How does a small protein hold on to a greasy patch surrounded by charge? Our target is a MarR-family DNA-binding transcriptional regulator from the Terrabacteria group. Its helices present leucines, valines and a phenylalanine among acidic and basic side chains, so a binder has to cover hydrocarbon right beside groups that prefer water.

Here is the target sequence: MPNQNLTKSLYEQLANFRYKLRVFIHFSENAAREVGLTPQQHQLMLVIQGYPGRDYATISEVAEKLRITHHACVGLVSRCEKSNLIRRRPNPEDARSVLIALTDKGTELLGLLSDVHLKQLQDLQIDLTSFEVTHQSVRSNSKD

We start from this 75-residue minibinder: NKRRPGQTAAEYAEEERDFLILIRMFAPGVREPFSRELRALARRLEAGGDVAEVRAESRAVLARVLDDRRRRRRQ

Predicted starting complex, target first:
């Protein structure tokens, strides 16, 4: 039974997805630099604005989403704050932490970049509504 | 045609291609007259314009775009 064309198709889809990611990441880094951001500053701003259910976060929450240490995140936040991209404000629910959110400048920069990134995803045929891994459960089958 | 010191022709061509893609993607995301200005810069690059000169002018346009967006937001 094993359908070698199905297994080959899976490899083609996985390889193509990884190629699209490389193209997208290369584009994304260049786009950020064109508006005076490092890629890391851009990603920090996106994580804050795209935080589930709200448009602010704590430094610990952002560090977890970025998969970096708290210390590295503090440094990144400080650099963004110096560039007037992010501001800190008191956390009314926990005095031990502060909330970070984008400034008006940060919001406009992120908006411009996000519009450009959406266009690139569409041109690469990456569906934002689902980054489906197109693989299904293995059929009893494959000869691969 | 002003390549940077140590930049190969292939590296310059890749930079030109990448930058042309960027301008064409930024242009529809901004309002007039900035969109027309960016499209004109893309045409200059396609016609053999210097990548560094066009990039500098593009960045100046984008700076004005950002100022305009902030100004309109406050109104």
């Amino acid at each position: 039974m094993p359908n070698q064309n199905l297994t080959k198709s899976l490899y083609e889809q996985l390889a193509n997805f990884r190629y699209k990611l490389r193209v997208f990441i290369h584009f994304s880094e260049n786009a950020a630099r064109e508006v005076g951001l490092t890629p890391q500053q851009h990603q920090l701003m996106l994580v804050i604005q795209g935080y589930p259910g709200r448009d602010y976060a704590t430094i610990s929450e952002v560090a977890e989403k970025l998969r970096i240490t708290h210390h590295a995140c503090v440094g990144l936040v400080s650099r963004c704050e110096k560039s007037n991209l992010i501001r800190r404000r008191p956390n009314p629910e926990d005095a031990r932490s502060v909330l970070i959110a984008l400034t008006d400048k940060g919001t406009e920069l992120l908006g411009l970049l996000s519009d450009v990134h959406l266009k690139q995803l569409q041109d690469l045929q990456i569906d934002l509504t689902s980054f489906e891994v197109t693989h299904q459960s293995v059929r009893s089958n494959s000869k691969d | 045609n002003k390549r940077r010191p140590g930049q190969t022709a292939a590296e310059y061509a890749e930079e030109e291609r990448d930058f042309l893609i960027l301008i064409r993607m930024f242009a529809p995301g901004v309002r007039e007259p900035f969109s027309r200005e960016l499209r004109a810069l893309a045409r200059r690059l396609e016609a053999g314009g210097d990548v560094a000169e066009v990039r500098a002018e593009s960045r100046a346009v984008l700076a004005r775009v950002l100022d305009d967006r902030r100004r309109r937001r406050r109104q």

The binder meets the site with its first and third helices. Nobody has measured binding here; every structure and outcome is a computed prediction.

We begin on the binder's helix 1 with F26->V, and predicted binding is reduced. The phenylalanine lies against target A31, E34, V35, L112 and V116, while the valine variant cannot be placed with confidence. Valine is probably too short to span that surface, and we keep the ring.

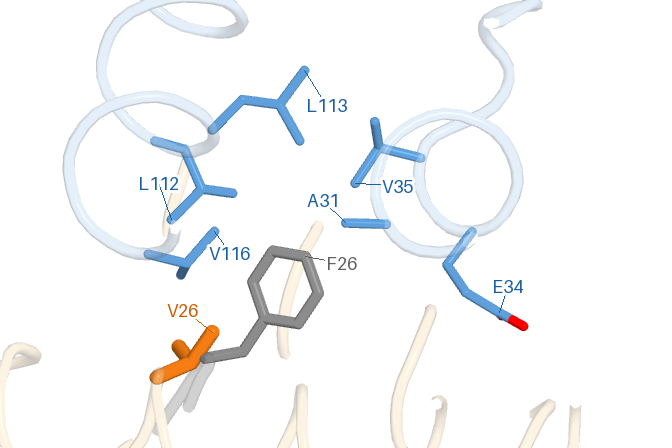
F26->V is shown with the old side chain in gray, the new one in orange, and target residues including A31, V35, L112 and V116 in blue. These views use one predicted model apiece and draw its polar contacts as dashes; the text follows the consensus of the predictions, so the two can differ.

Over on helix 3, R55->Y comes out far behind in the prediction. The arginine forms a salt bridge with target E34, and with tyrosine no reliable complex emerges. Either the lost charge or the bulky ring could be responsible.

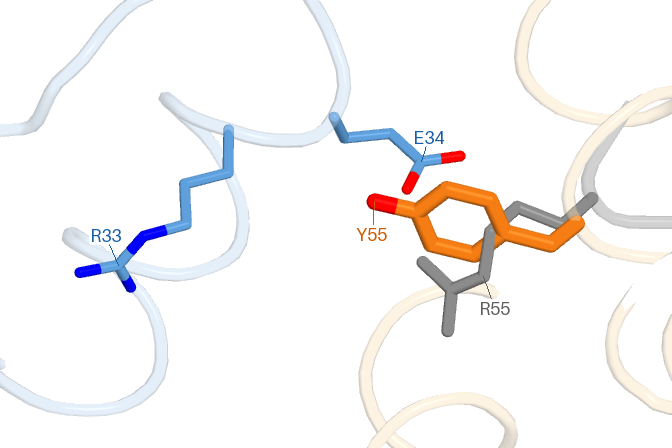
R55->Y appears beside target R33 and E34.

Further along that helix, L66->V ranks far higher. Leucine touches target E108, L109 and L112, whereas valine keeps only L109. Binder L62 now reaches target L112, binder M25 reaches target V116 and binder R70 reaches target D104, although binder F26 lets go of target E34 and V35. The smaller side chain may let the helices settle differently. This becomes the best design so far.

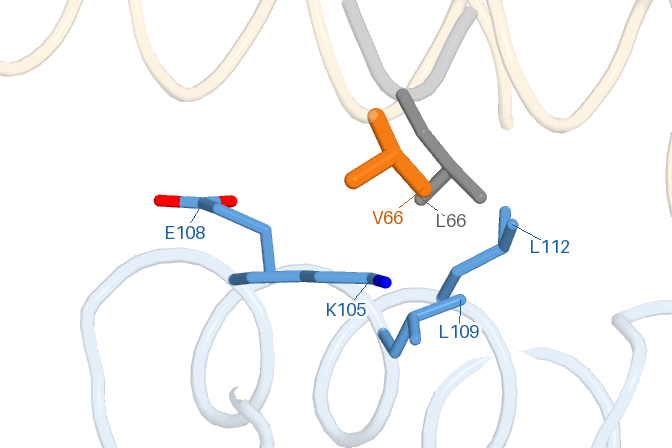
L66->V faces target K105, E108, L109 and L112.

The next round combines R59->M + R73->L, and the pair is computed to be strongly unfavorable. These helix 3 arginines both meet target acids, R59 resting on E34 and R73 pairing with E108. With hydrophobic replacements, the binder's placement becomes uncertain. Losing positive charge beside acids is a plausible cause, but we cannot divide the blame between the swaps.

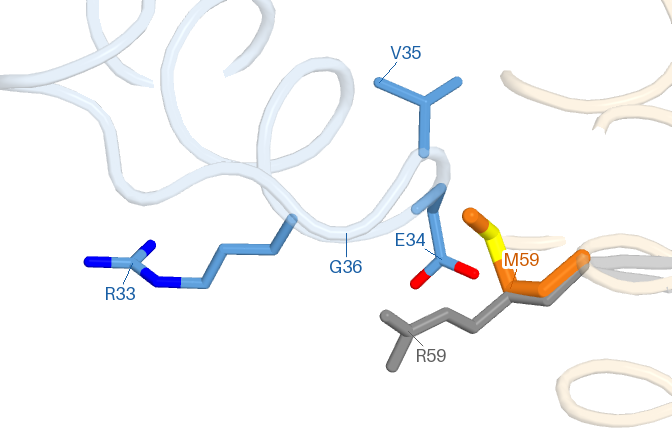
R59->M is overlaid on the earlier design's pose, near target R33, E34 and V35.

What about R59->E alone? It ranks lower. The arginine's contact with target E34 gives way to a faint brush against R33 and E34. Binder S58 gains a hydrogen bond to that glutamate, but binder M25 loses target V116. Bringing one acid toward another probably costs more than the new bond returns.

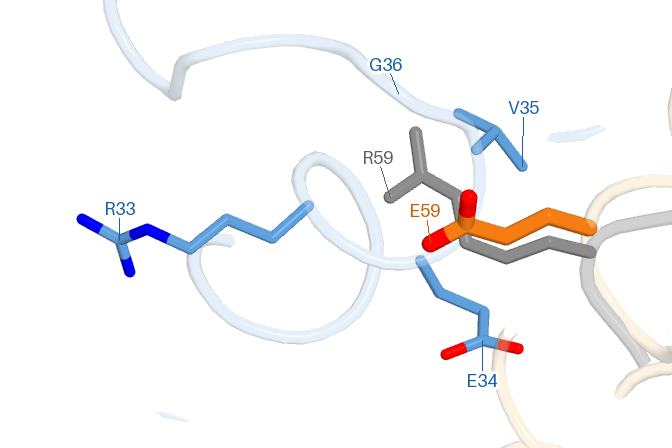
R59->E is drawn with target R33, E34, V35 and G36.

With R73->Q, predicted binding is essentially unchanged. The salt bridge to target E108 disappears, and glutamine only grazes that residue. This ion pair seems dispensable, perhaps because water competes well for both charges. With nothing gained, the arginine stays.

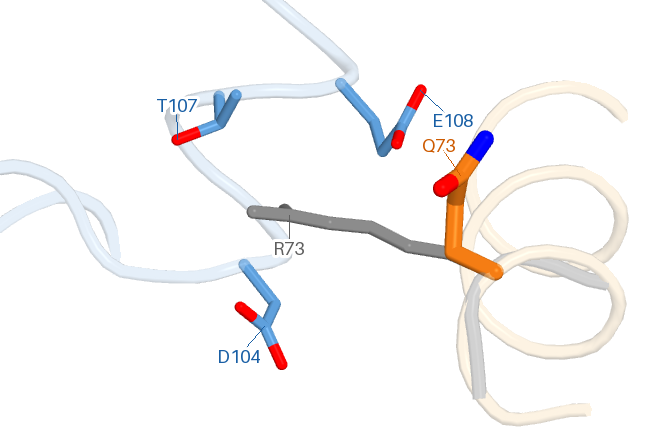
R73->Q lies near target D104, T107 and E108.

In the middle of helix 3, L62->A is predicted to be very harmful. Leucine sits against target L112, and the alanine variant finds no convincing fit. A lone methyl group likely leaves a gap where the two proteins were burying hydrocarbon together.

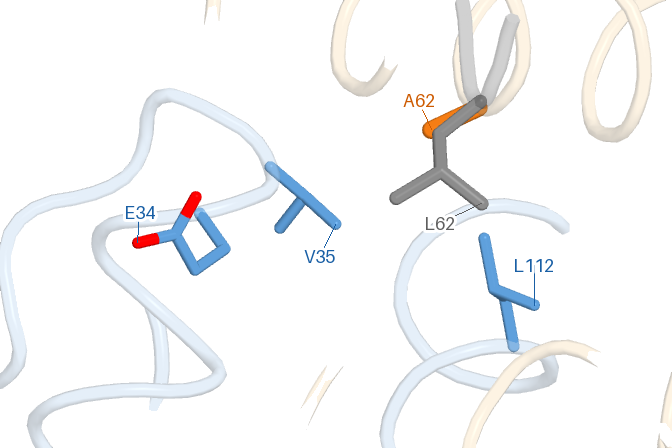
L62->A is seen with target E34, V35 and L112.

Back on helix 1, M25->E ranks far lower. Methionine lies across target F27, V116, K119 and Q120. Glutamate retains only F27 and brings its negative charge close to target D123. Repulsion and lost packing probably both contribute, and a new salt bridge from binder R69 to target D115 does not compensate.

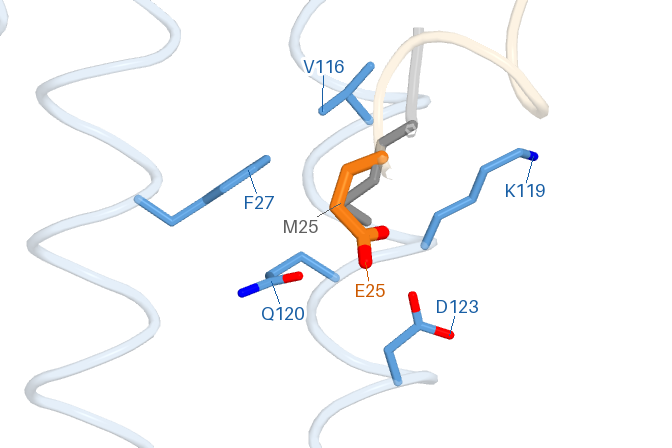
M25->E is surrounded by target F27, V116, K119, Q120 and D123.

Now take M25->R + F26->Y, which comes out behind in the prediction. Arginine keeps methionine's contacts with target F27, V116 and K119, hydrogen-bonds to Q120 and pairs with D123. Tyrosine keeps phenylalanine's hold on target L112 and V116, adds A31 and V35, and hydrogen-bonds to the A31 backbone. These richer contacts do not explain the result. Stripping water from polar groups may be costly here, but neither swap is tested alone.

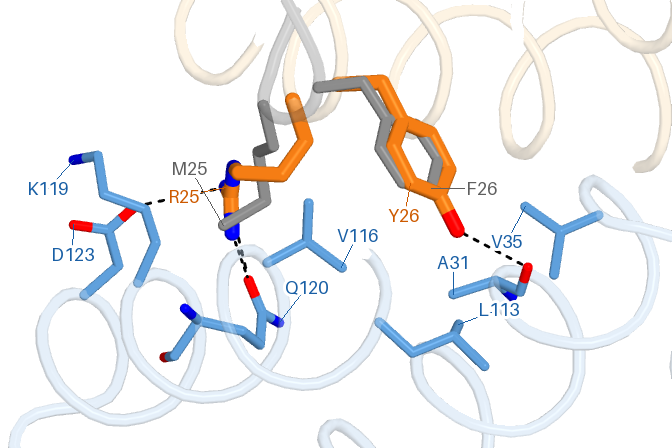
M25->R + F26->Y is shown with target residues including A31, V35, Q120 and D123.

Predicted binding is improved by the next swap, I21->H. On helix 1, the isoleucine has no lasting contact with the target. Histidine leans on target F27 and hydrogen-bonds to Q120, so a flat ring with polar nitrogens seems to suit this mixed surface. We carry H21 forward alongside V66.

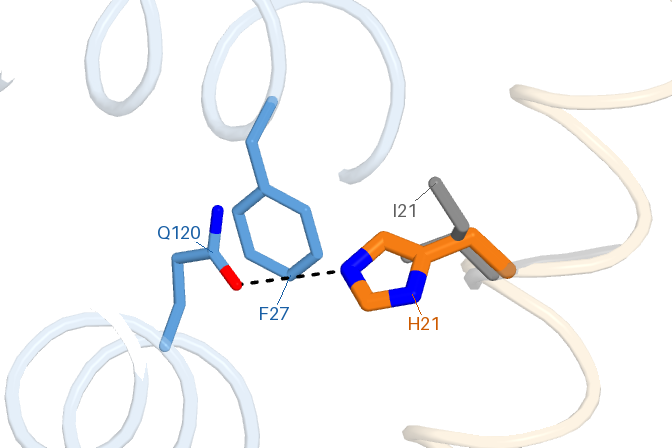
I21->H sits beside target F27 and Q120.

Next door, L22->T is predicted to be harmless, though no better. Leucine covers target F27, N30 and A31, while threonine touches E34 instead. Binder H21 loses its hydrogen bond, but binder D18, F26 and P28 gain packing on target H26, A31 and K119, respectively. Those adjustments may offset the smaller side chain. We stay with leucine.

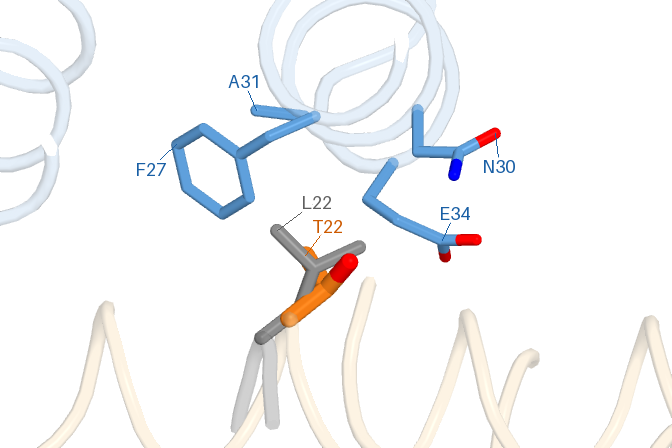
L22->T faces target F27, N30, A31 and E34.

G29->V, also on helix 1, comes out ahead in the prediction. Glycine hardly reaches target D115, whereas valine nestles against D115, V116 and K119. Binder L22, F26 and P28 also gain contacts, although the hydrogen bond from binder H21 goes. A side chain here probably fills space that glycine leaves empty. V29 joins the best design so far.

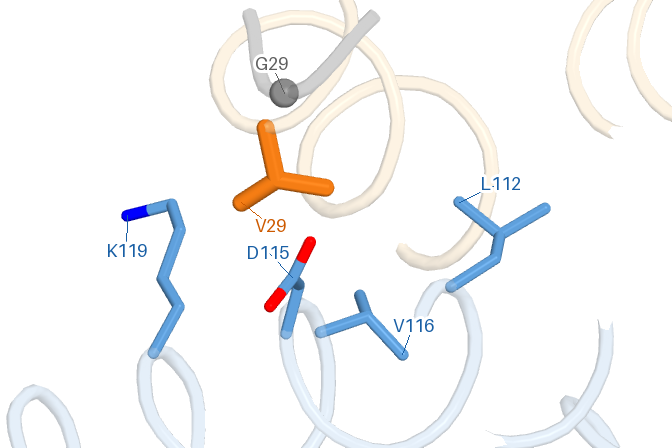
G29->V is drawn against target L112, D115, V116 and K119.

At the same position, V29->K is computed to be unfavorable. Lysine still touches target D115, without forming a salt bridge, and gives up V116 and K119. The contacts just gained by binder L22, F26 and P28 vanish too. Poorer packing is the likely cost, and a nearby acid is no guarantee that a positive charge will help.

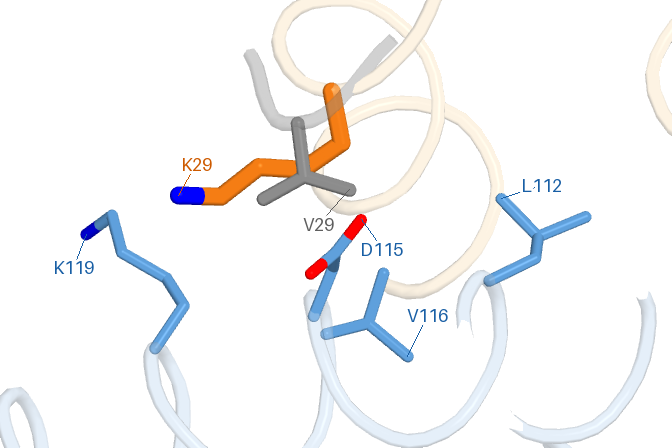
V29->K appears with target L112, D115, V116 and K119.

The following round changes both contact helices with F19->E + R70->V, and it ranks higher. On helix 1, a ring resting on target E34 becomes a like charge close to it, which hardly explains a gain. On helix 3, valine keeps arginine's contacts with target K105 and E108 and adds D104. Meanwhile binder F26 regains target E34 and V35, and E34 trades its salt bridge with binder R55 for a hydrogen bond with binder S58. We cannot credit either swap alone, and both go forward.

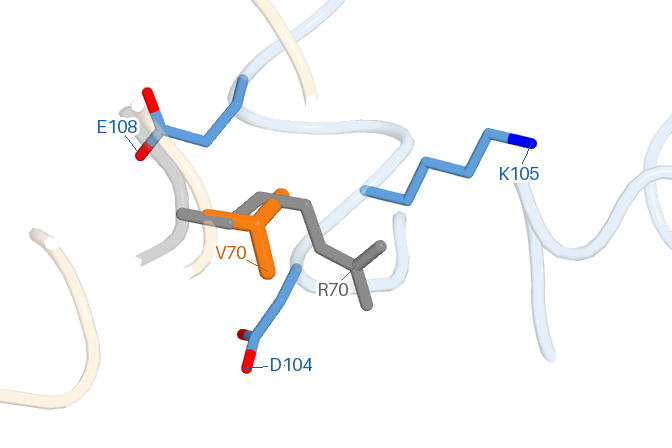
R70->V is shown near target D104, K105 and E108.

Returning to position 29, V29->R leaves predicted binding about where it was. Like valine, arginine contacts target D115, V116 and K119. Since lysine lost much of that patch, covering it seems to matter more than charge does. Valine remains.

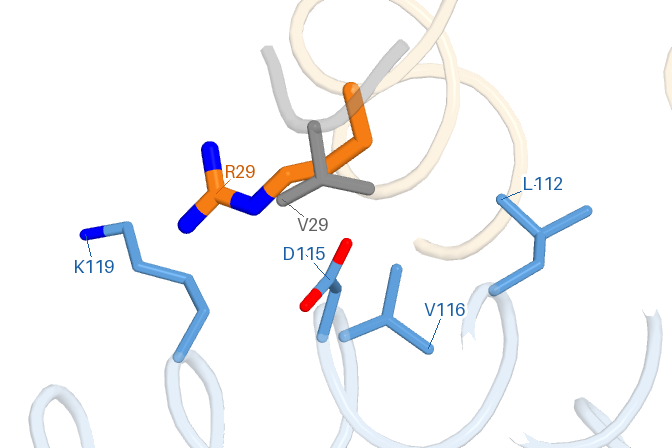
V29->R lies alongside target L112, D115, V116 and K119.

With L22->Y, predicted binding is sharply reduced. Tyrosine keeps leucine's contacts with target F27, N30 and E34 and adds a hydrogen bond to N30, but it loses A31. The hydrogen bonds from binder D18 to target H26 and from binder S58 to target E34 also break. Given that threonine was tolerated, the ring may simply be too large.

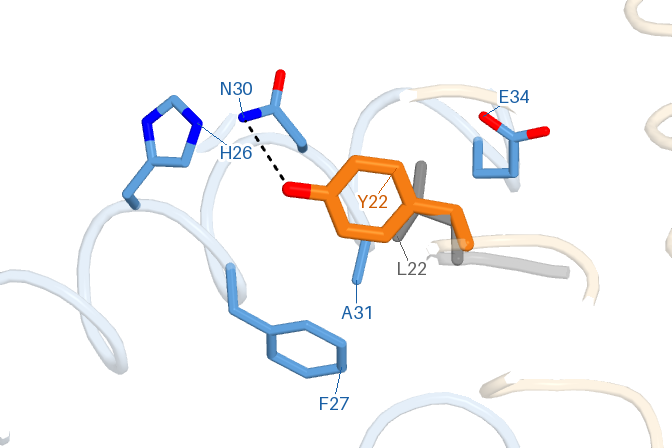
L22->Y is seen among target H26, F27, N30, A31 and E34.

At the end of helix 3, R74->Y is computed to be neutral. A salt bridge to target D104 becomes a hydrogen bond to the same residue, and binder V70 slips off that aspartate. One polar contact apparently substitutes for another, and we keep the arginine.

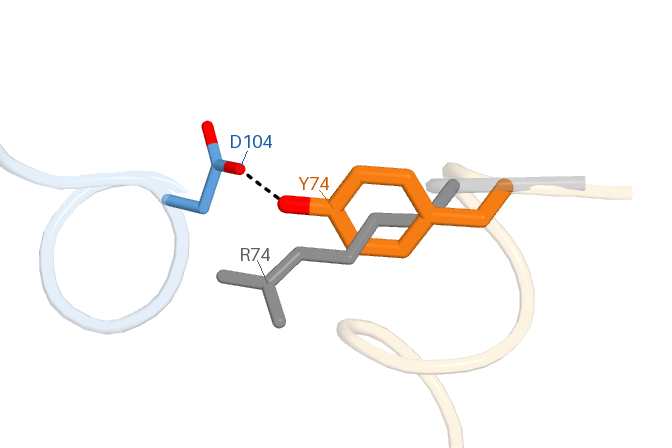
R74->Y is drawn beside target D104.

In the loop at the binder's start, K2->R ranks about the same. Neither side chain makes steady contact with the target, and the charge is conserved, so little change is expected. The swap is left out.

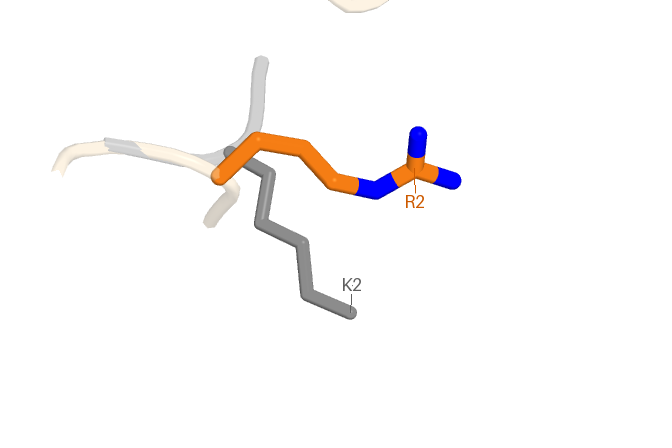
K2->R is shown with no target residue close enough to draw.

The best design overall therefore carries F19->E + I21->H + G29->V + L66->V + R70->V. It ranks far higher than the start, and its interface is predicted with confidence.

Here is its sequence: NKRRPGQTAAEYAEEERDELHLIRMFAPVVREPFSRELRALARRLEAGGDVAEVRAESRAVLARVVDDRVRRRRQ

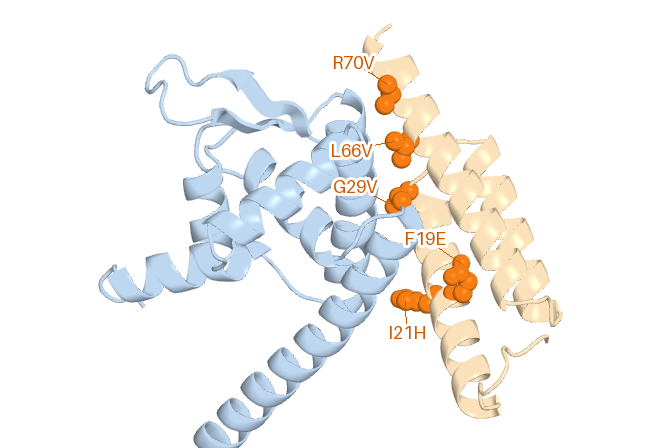
The whole final complex has the target in pale blue, the binder in pale orange, and side chains that differ from the start as orange spheres.

So what does this target want from a binder? The predictions favor a hydrophobic center, with binder F26 spanning target A31, V35, L112 and V116, M25 lying on target F27, and a full-sized leucine at 62. Around that center, they favor histidine at 21, valine over leucine at 66, and a side chain at 29 that covers target D115, V116 and K119, as valine or arginine does. Position 22 accepts leucine or threonine.

Along the acidic rim, the predictions favor keeping binder R55 and R59, while positions 73 and 74 each tolerate the neutral polar replacement tried. Binder E19 and V70 are supported only as a pair. The changes to avoid are shrinking 26 or 62, tyrosine at 22 or 55, lysine at 29, and glutamate at 25 or 59. In these models, a close fit is a better guide than added hydrogen bonds or salt bridges.